Tuning a nanobody against a Vibrionaceae DUF4157 protein

The starting design is a nanobody that lies across a short helix and the neighbouring loops of its target, a DUF4157 domain-containing protein from Vibrionaceae. All structures and outcomes here are computed, and none has been tested in the lab.

Target sequence: MINEVSQWIEFTVAQYMPHARKCSELASHLKGYYPEEFLENSYFLVTNDIPKPQIISSDPFLNAFIEMDVDGITYKNLYFVKPHVANNLALHVHELVHVAQWSMLGAQGFITRYISEVGSLGYDKAPLELMAYEIDNKFQSGTEVFDILGIVKQRI

Starting design: EVQLVESGGGLVQPGGSLRLSCAASGFTISDNLMSWVRQAPGKGLEWIGRIRSDGSLKYNPSLESLVTISRDNSKNTLYLQMNSLRAEDTATYYCARIEYRKRGGYESLTIYWGQGTTVTVSS

Predicted starting complex, target first:
């Protein structure tokens, strides 16, 4: 299952990357939050048809997560967002936390950890998701710029 | 208040058939993602399948030949038809409502469980 998911992700990223936009387009809005070099190596694609792996688990929480009609999802350094939220900076901040998590854990590390967290704790309590929500909430509160990569590195 | 009440469990012979019911109250099953899950004695939860609000079905491949999920919207009731039962199908069977919410920039996923109904396949 992990190997099958990883292969699907590699194929999907390769298929969609030519149509993706660079996150450096967001640099003026995210100055101080994410380094420009990080944004230059991160990508997003706006689509109503966000791709999801066709996997079936014995775990009801993981299967429920796969059924969610999410507004965004991150695979490695490419994330997908729906058009109606493509201008929501907090959503981009959220997905870029996942880009950092993917980078720091590696593909196998992220996939294994995410499946374990969602499977044992559920989506709402998965530490990888909680980290992204806490950071995007702090961003939305809007009072001070803070180093997101530093926080992710410390907490991961 | 959301309630899910399963019924129809009991003792059945190997090779037999059984239909489980899940009566829903506090919400409309045809507007929701509904699922069946089972737990054999001493084992973890095993997902059986689900029906979306549009009626589309998906099953656990290992169980697909044994089960059929349906609903009766006029009775607000979800069904699990099980055929060709084996001793390994002995379990407590739960129905579940999967609620996905988006509020204030937060996404949440909640599973509402029934109390379960026990099926024993005699051997």

Residues are numbered sequentially along each chain, not by an antibody scheme. The binder's framework residues V37, L45, W47 and W113 gather around target P60, while R50 and R52 in CDR2 form salt bridges with target E67. CDR3 covers target F61, A64 and M68 and reaches out to D71, D124 and Y133. Each step modifies the running best, which begins as this design.

1. What does Y100->G/I111->V do in CDR3? Prediction: the design binds far worse. Y100 rests on target M68 and D69, and I111 on target F61, but the variant cannot be placed reliably. Glycine removes a whole ring and valine trims a carbon, so lost packing is a plausible cause, though the two effects cannot be separated.

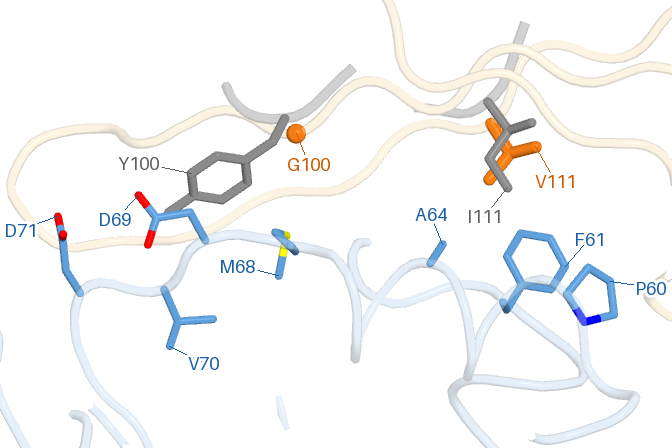
Y100->G/I111->V near target F61, M68 and D69, with old side chains in gray, new ones in orange and target residues in blue. Here and below, any dashes link polar atoms that lie close in one sampled model; some don't hold up in repeat predictions, and the text doesn't count them.

2. How does K58->I/L109->R, spanning CDR2 and CDR3, fare? Prediction: computed affinity falls steeply. K58 lies against target I56, while L109 nestles among target A64, M68 and Y123, with a backbone hydrogen bond to D124. No dependable pose emerges afterwards. Putting a charge in that nonpolar hollow is probably costly, although I58 may contribute.

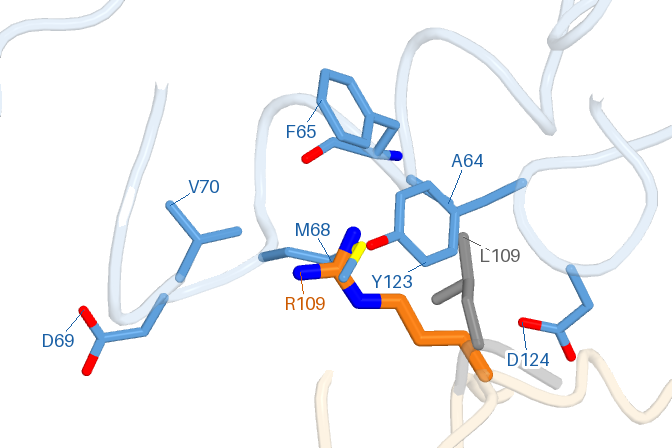
L109->R, laid onto the earlier design's pose, among target A64, F65, M68 and Y123.

3. What follows from S108->V alone in CDR3? Prediction: the nanobody binds much worse. S108 only grazes target D124, yet valine leaves the binding arrangement uncertain. The contacts do not explain this; a branched side chain may disturb the loop's shape.

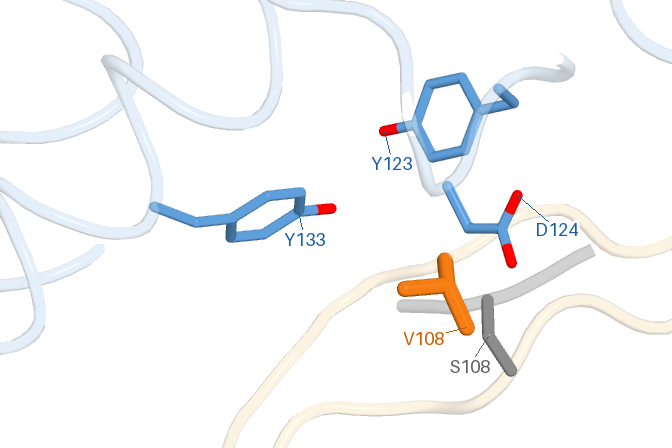
S108->V beside target Y123, D124 and Y133.

4. What about T110->I/I111->L, near the end of CDR3? Prediction: there is a large decrease in expected affinity. T110 brushes target D124 and I111 meets target F61, whereas the variant has no trustworthy placement. Losing a hydroxyl near an acidic residue could matter, as could shifting the branch that faces the target's ring.

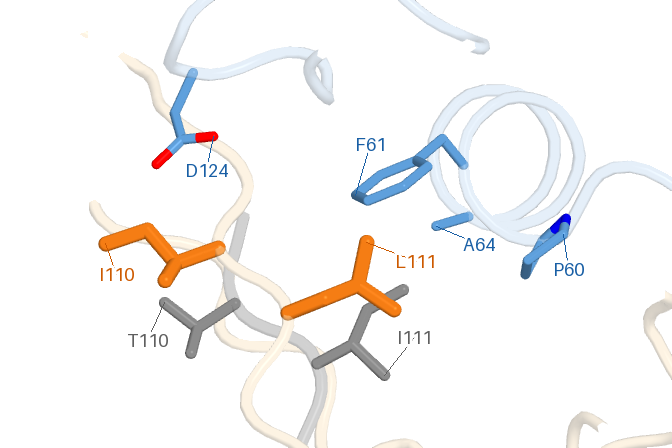
T110->I/I111->L with target P60, F61, A64 and D124.

5. How does the design respond to E107->I in CDR3? Prediction: modelled affinity drops sharply. E107 sits near the like charge of target D71 and makes a backbone hydrogen bond to target Y133. Isoleucine removes the apparent repulsion, yet the complex no longer takes a convincing shape. The loop may need a polar residue here, or tolerate branching near the backbone poorly.

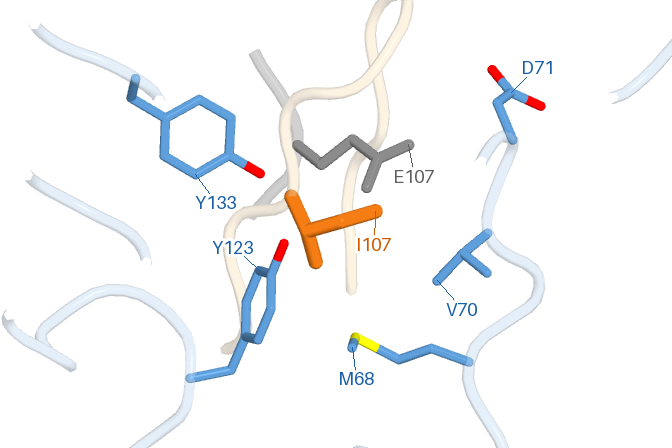
E107->I near target M68, V70, D71 and Y133.

6. What comes of K58->L/Y106->R in CDR2 and CDR3? Prediction: the design binds better, and becomes the running best. L58 keeps the contact with target I56, and binder W47 gains packing against target S58. R106 stays on target Y133 but gives up the tyrosine's packing and hydrogen bond with target N137. Leucine may suit its nonpolar partner better than lysine does, and arginine can lie against an aromatic ring, but neither substitution is tested alone.

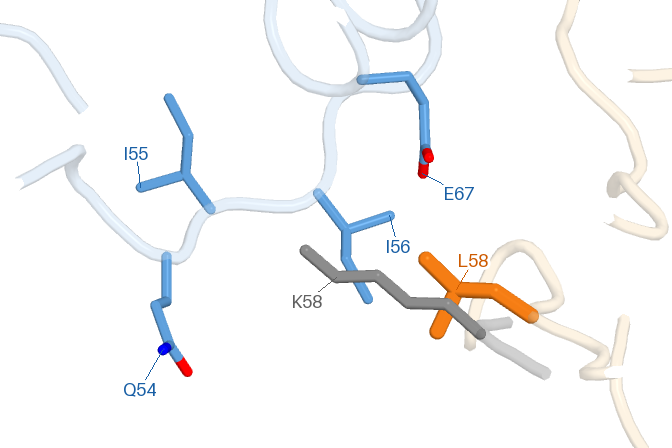
K58->L beside target Q54, I55 and I56.

7. Where does I98->W/G104->N in CDR3 lead? Prediction: computed affinity decreases. I98 touches target A64, and tryptophan spreads onto target N63 and E67 as well. Position 104 makes no lasting contact either way. Meanwhile, binder W47 loses its packing with target S58, and binder L109 with target Y123, suggesting that the bulky ring gains contacts at the expense of the fit elsewhere.

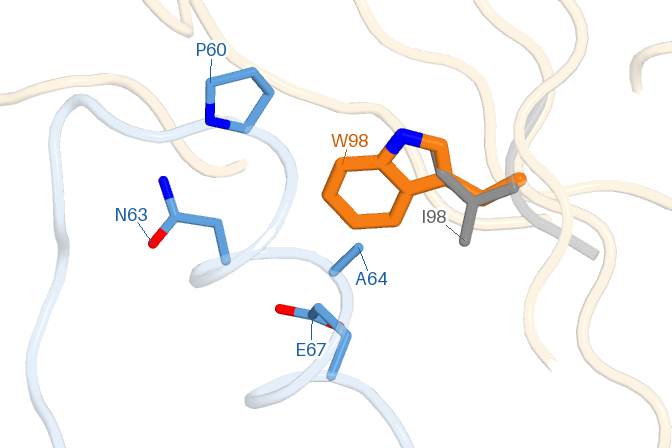
I98->W with target P60, N63, A64 and E67.

8. What is the effect of S108->L in CDR3? Prediction: this variant binds worse. Serine skims target Y123 and D124, while leucine skims only D124, so the added bulk finds no real packing. Together with valine in step 3, this suggests that the position prefers a small polar residue.

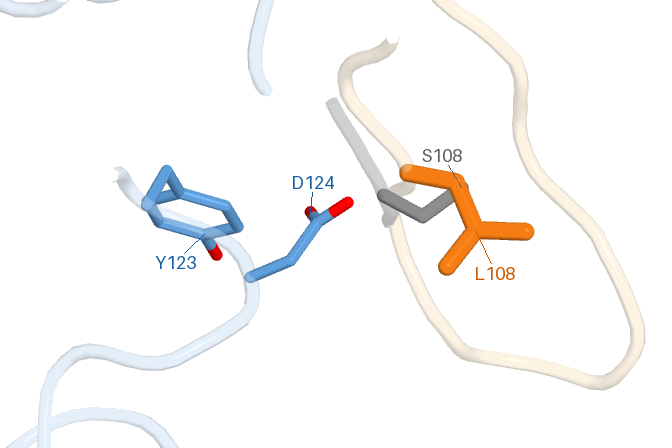
S108->L next to target Y123 and D124.

9. What happens with Y100->F/I111->F in CDR3? Prediction: modelled affinity increases, and both substitutions join the running best. F100 lacks the tyrosine's hydrogen bond to the backbone of target D69, but still packs against target M68 and D69 and adds V70. F111 extends from target F61 to P60 and A64. Nearby, binder L45 gains target F61, binder W113 shifts from target P60 to F61, and binder I98 leaves target A64. Fuller coverage of the helix's nonpolar face may explain the gain, which belongs to the pair.

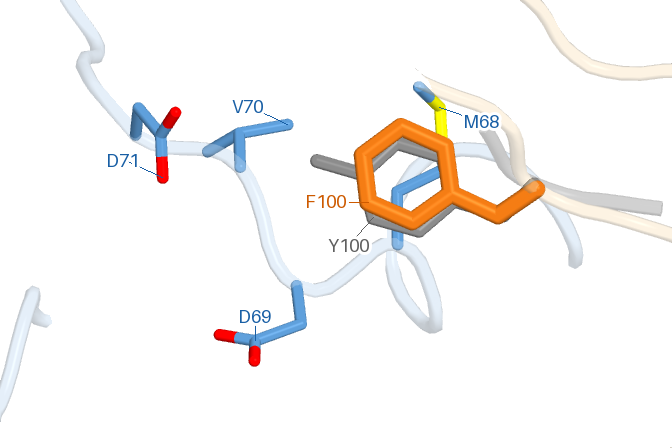
Y100->F alongside target M68, D69, V70 and D71.

10. How does R52->Y/F111->V, in CDR2 and CDR3, turn out? Prediction: the nanobody binds far worse. R52 forms a salt bridge with target E67 and F111 covers target P60, F61 and A64; with both replaced, no reliable complex emerges. Tyrosine lacks the charge and valine lacks the reach, so either could be responsible.

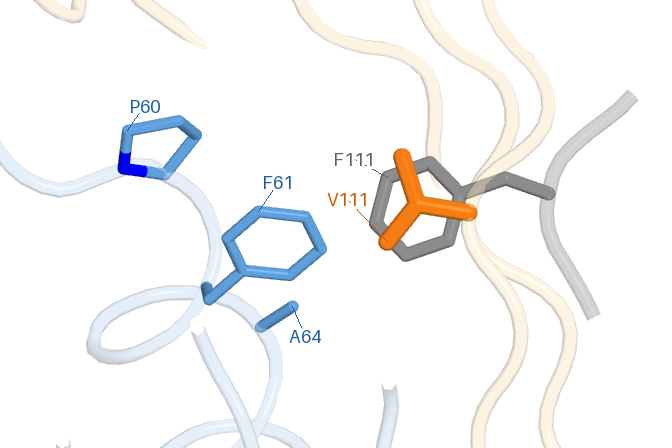
F111->V facing target P60, F61 and A64.

11. What does F100->W/G105->K bring to CDR3? Prediction: expected affinity goes down. W100 touches target M68, D69 and V70, just as phenylalanine does. G105 hardly meets target Y133, whereas K105 packs against and hydrogen-bonds to target Q140. Binder I98 regains target A64 and binder S108 hydrogen-bonds to target D124, while binder E107 loses target V70. These mostly added contacts do not account for the decline.

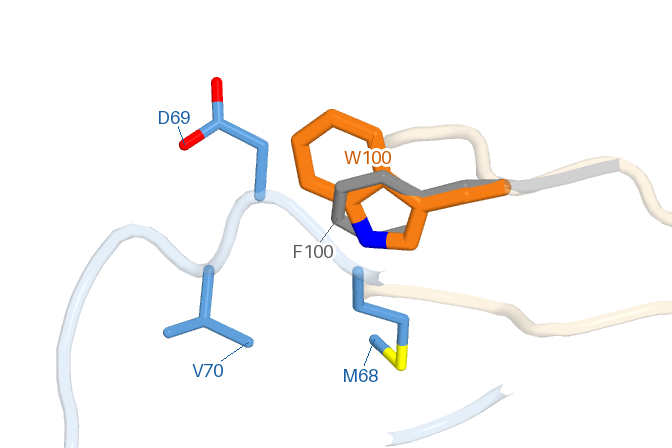
F100->W by target M68, D69 and V70.

12. How does K102->S in CDR3 compare? Prediction: computed affinity is essentially unchanged, and the running best keeps lysine. Packing and a salt bridge with target D71 give way to a hydrogen bond with the same residue, and binder G104 gains a backbone hydrogen bond to target N88. The new polar contacts may offset the missing charge.

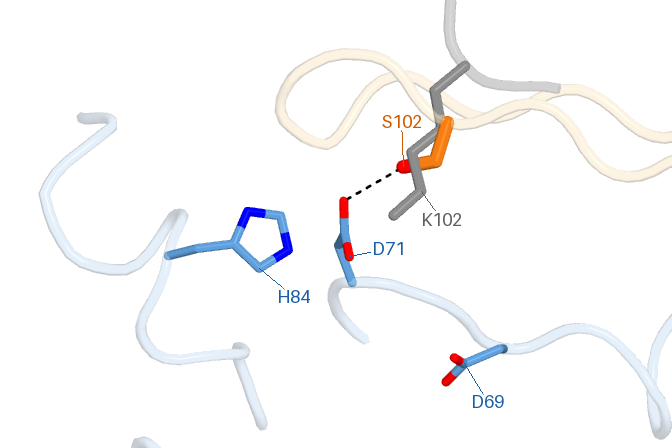
K102->S near target D69, D71 and H84.

13. What results from L33->S/L58->M in CDR1 and CDR2? Prediction: the design binds worse. L33 leans on target E67, which serine no longer holds, and M58 only brushes target I56 and E67 where leucine packs against I56. Binder L45 also loses target F61, although binder I98 and L109 pick up target A64 and F65, respectively. Looser packing at either substituted position could explain the decrease.

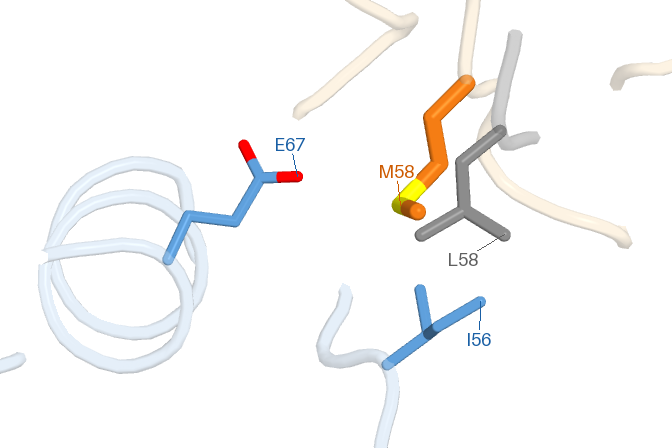
L58->M with target I56 and E67.

14. What does L109->I do in CDR3? Prediction: modelled affinity rises, making this the running best. Isoleucine retains the contacts with target A64, M68 and Y123 and the backbone hydrogen bond to D124, and also reaches target F65. Binder F100 trades target D69 for A64 and E67. Since leucine and isoleucine are isomers, the benefit probably comes from a shape that better matches this hollow.

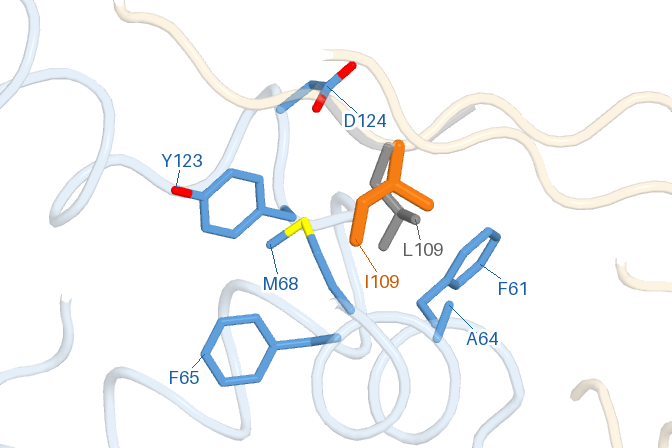
L109->I among target A64, F65, M68 and Y123.

15. How does R106->D/I109->S in CDR3 play out? Prediction: expected affinity decreases greatly. R106 lies on target Y133 and I109 sits among target A64, F65, M68 and Y123, but the variant's position cannot be established. Serine probably leaves the hollow underfilled, and aspartate is likely a poorer partner for the aromatic ring; their shares are unknown.

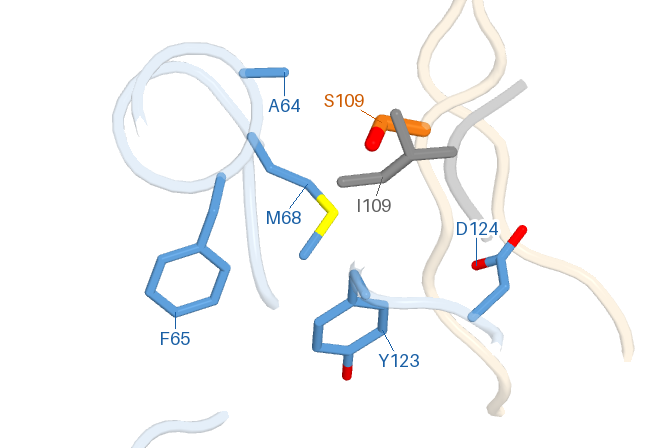
I109->S amid target A64, F65, M68 and Y123.

The best design overall comes from step 14. It carries K58->L/Y100->F/Y106->R/L109->I/I111->F, has a confidently modelled interface, and is predicted to bind far better than the start.

Final design: EVQLVESGGGLVQPGGSLRLSCAASGFTISDNLMSWVRQAPGKGLEWIGRIRSDGSLLYNPSLESLVTISRDNSKNTLYLQMNSLRAEDTATYYCARIEFRKRGGRESITFYWGQGTTVTVSS

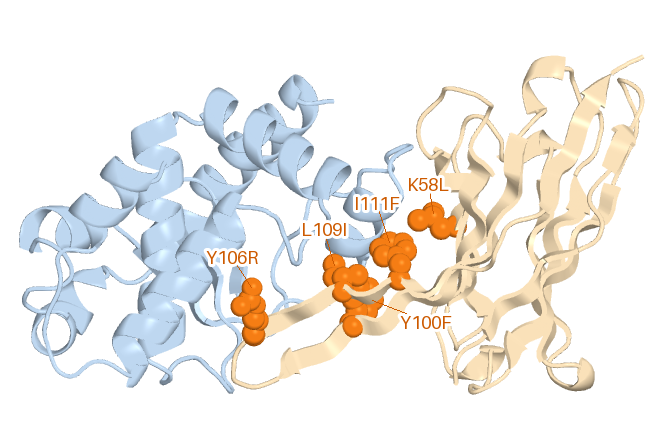
The whole final complex, with the target in pale blue, the binder in pale orange and side chains that differ from the start as orange spheres.

So what does this target want? The predictions favor well-fitted nonpolar side chains over target P60, F61, A64, F65 and M68. Isoleucine at binder position 109 has the clearest support, since its gain comes from a single substitution. Phenylalanines at binder positions 100 and 111 are favored as a pair, as are L58 against target I56 and R106 against target Y133.

Around these, binder V37, L45, W47 and W113 supply framework packing, and L33, R50 and R52 engage target E67, though none is tested alone. Opposite target D71, binder position 102 accepts either lysine or serine.

The predictions argue against hydrophobic replacements for binder E107 and S108, however dispensable those residues look. Designs that shrink position 100 or 111, make 109 polar or charged, or put tryptophan at 98 or 100 are also predicted to bind worse, although each carries a second substitution. On this surface, a close fit appears to matter more than simply adding contacts.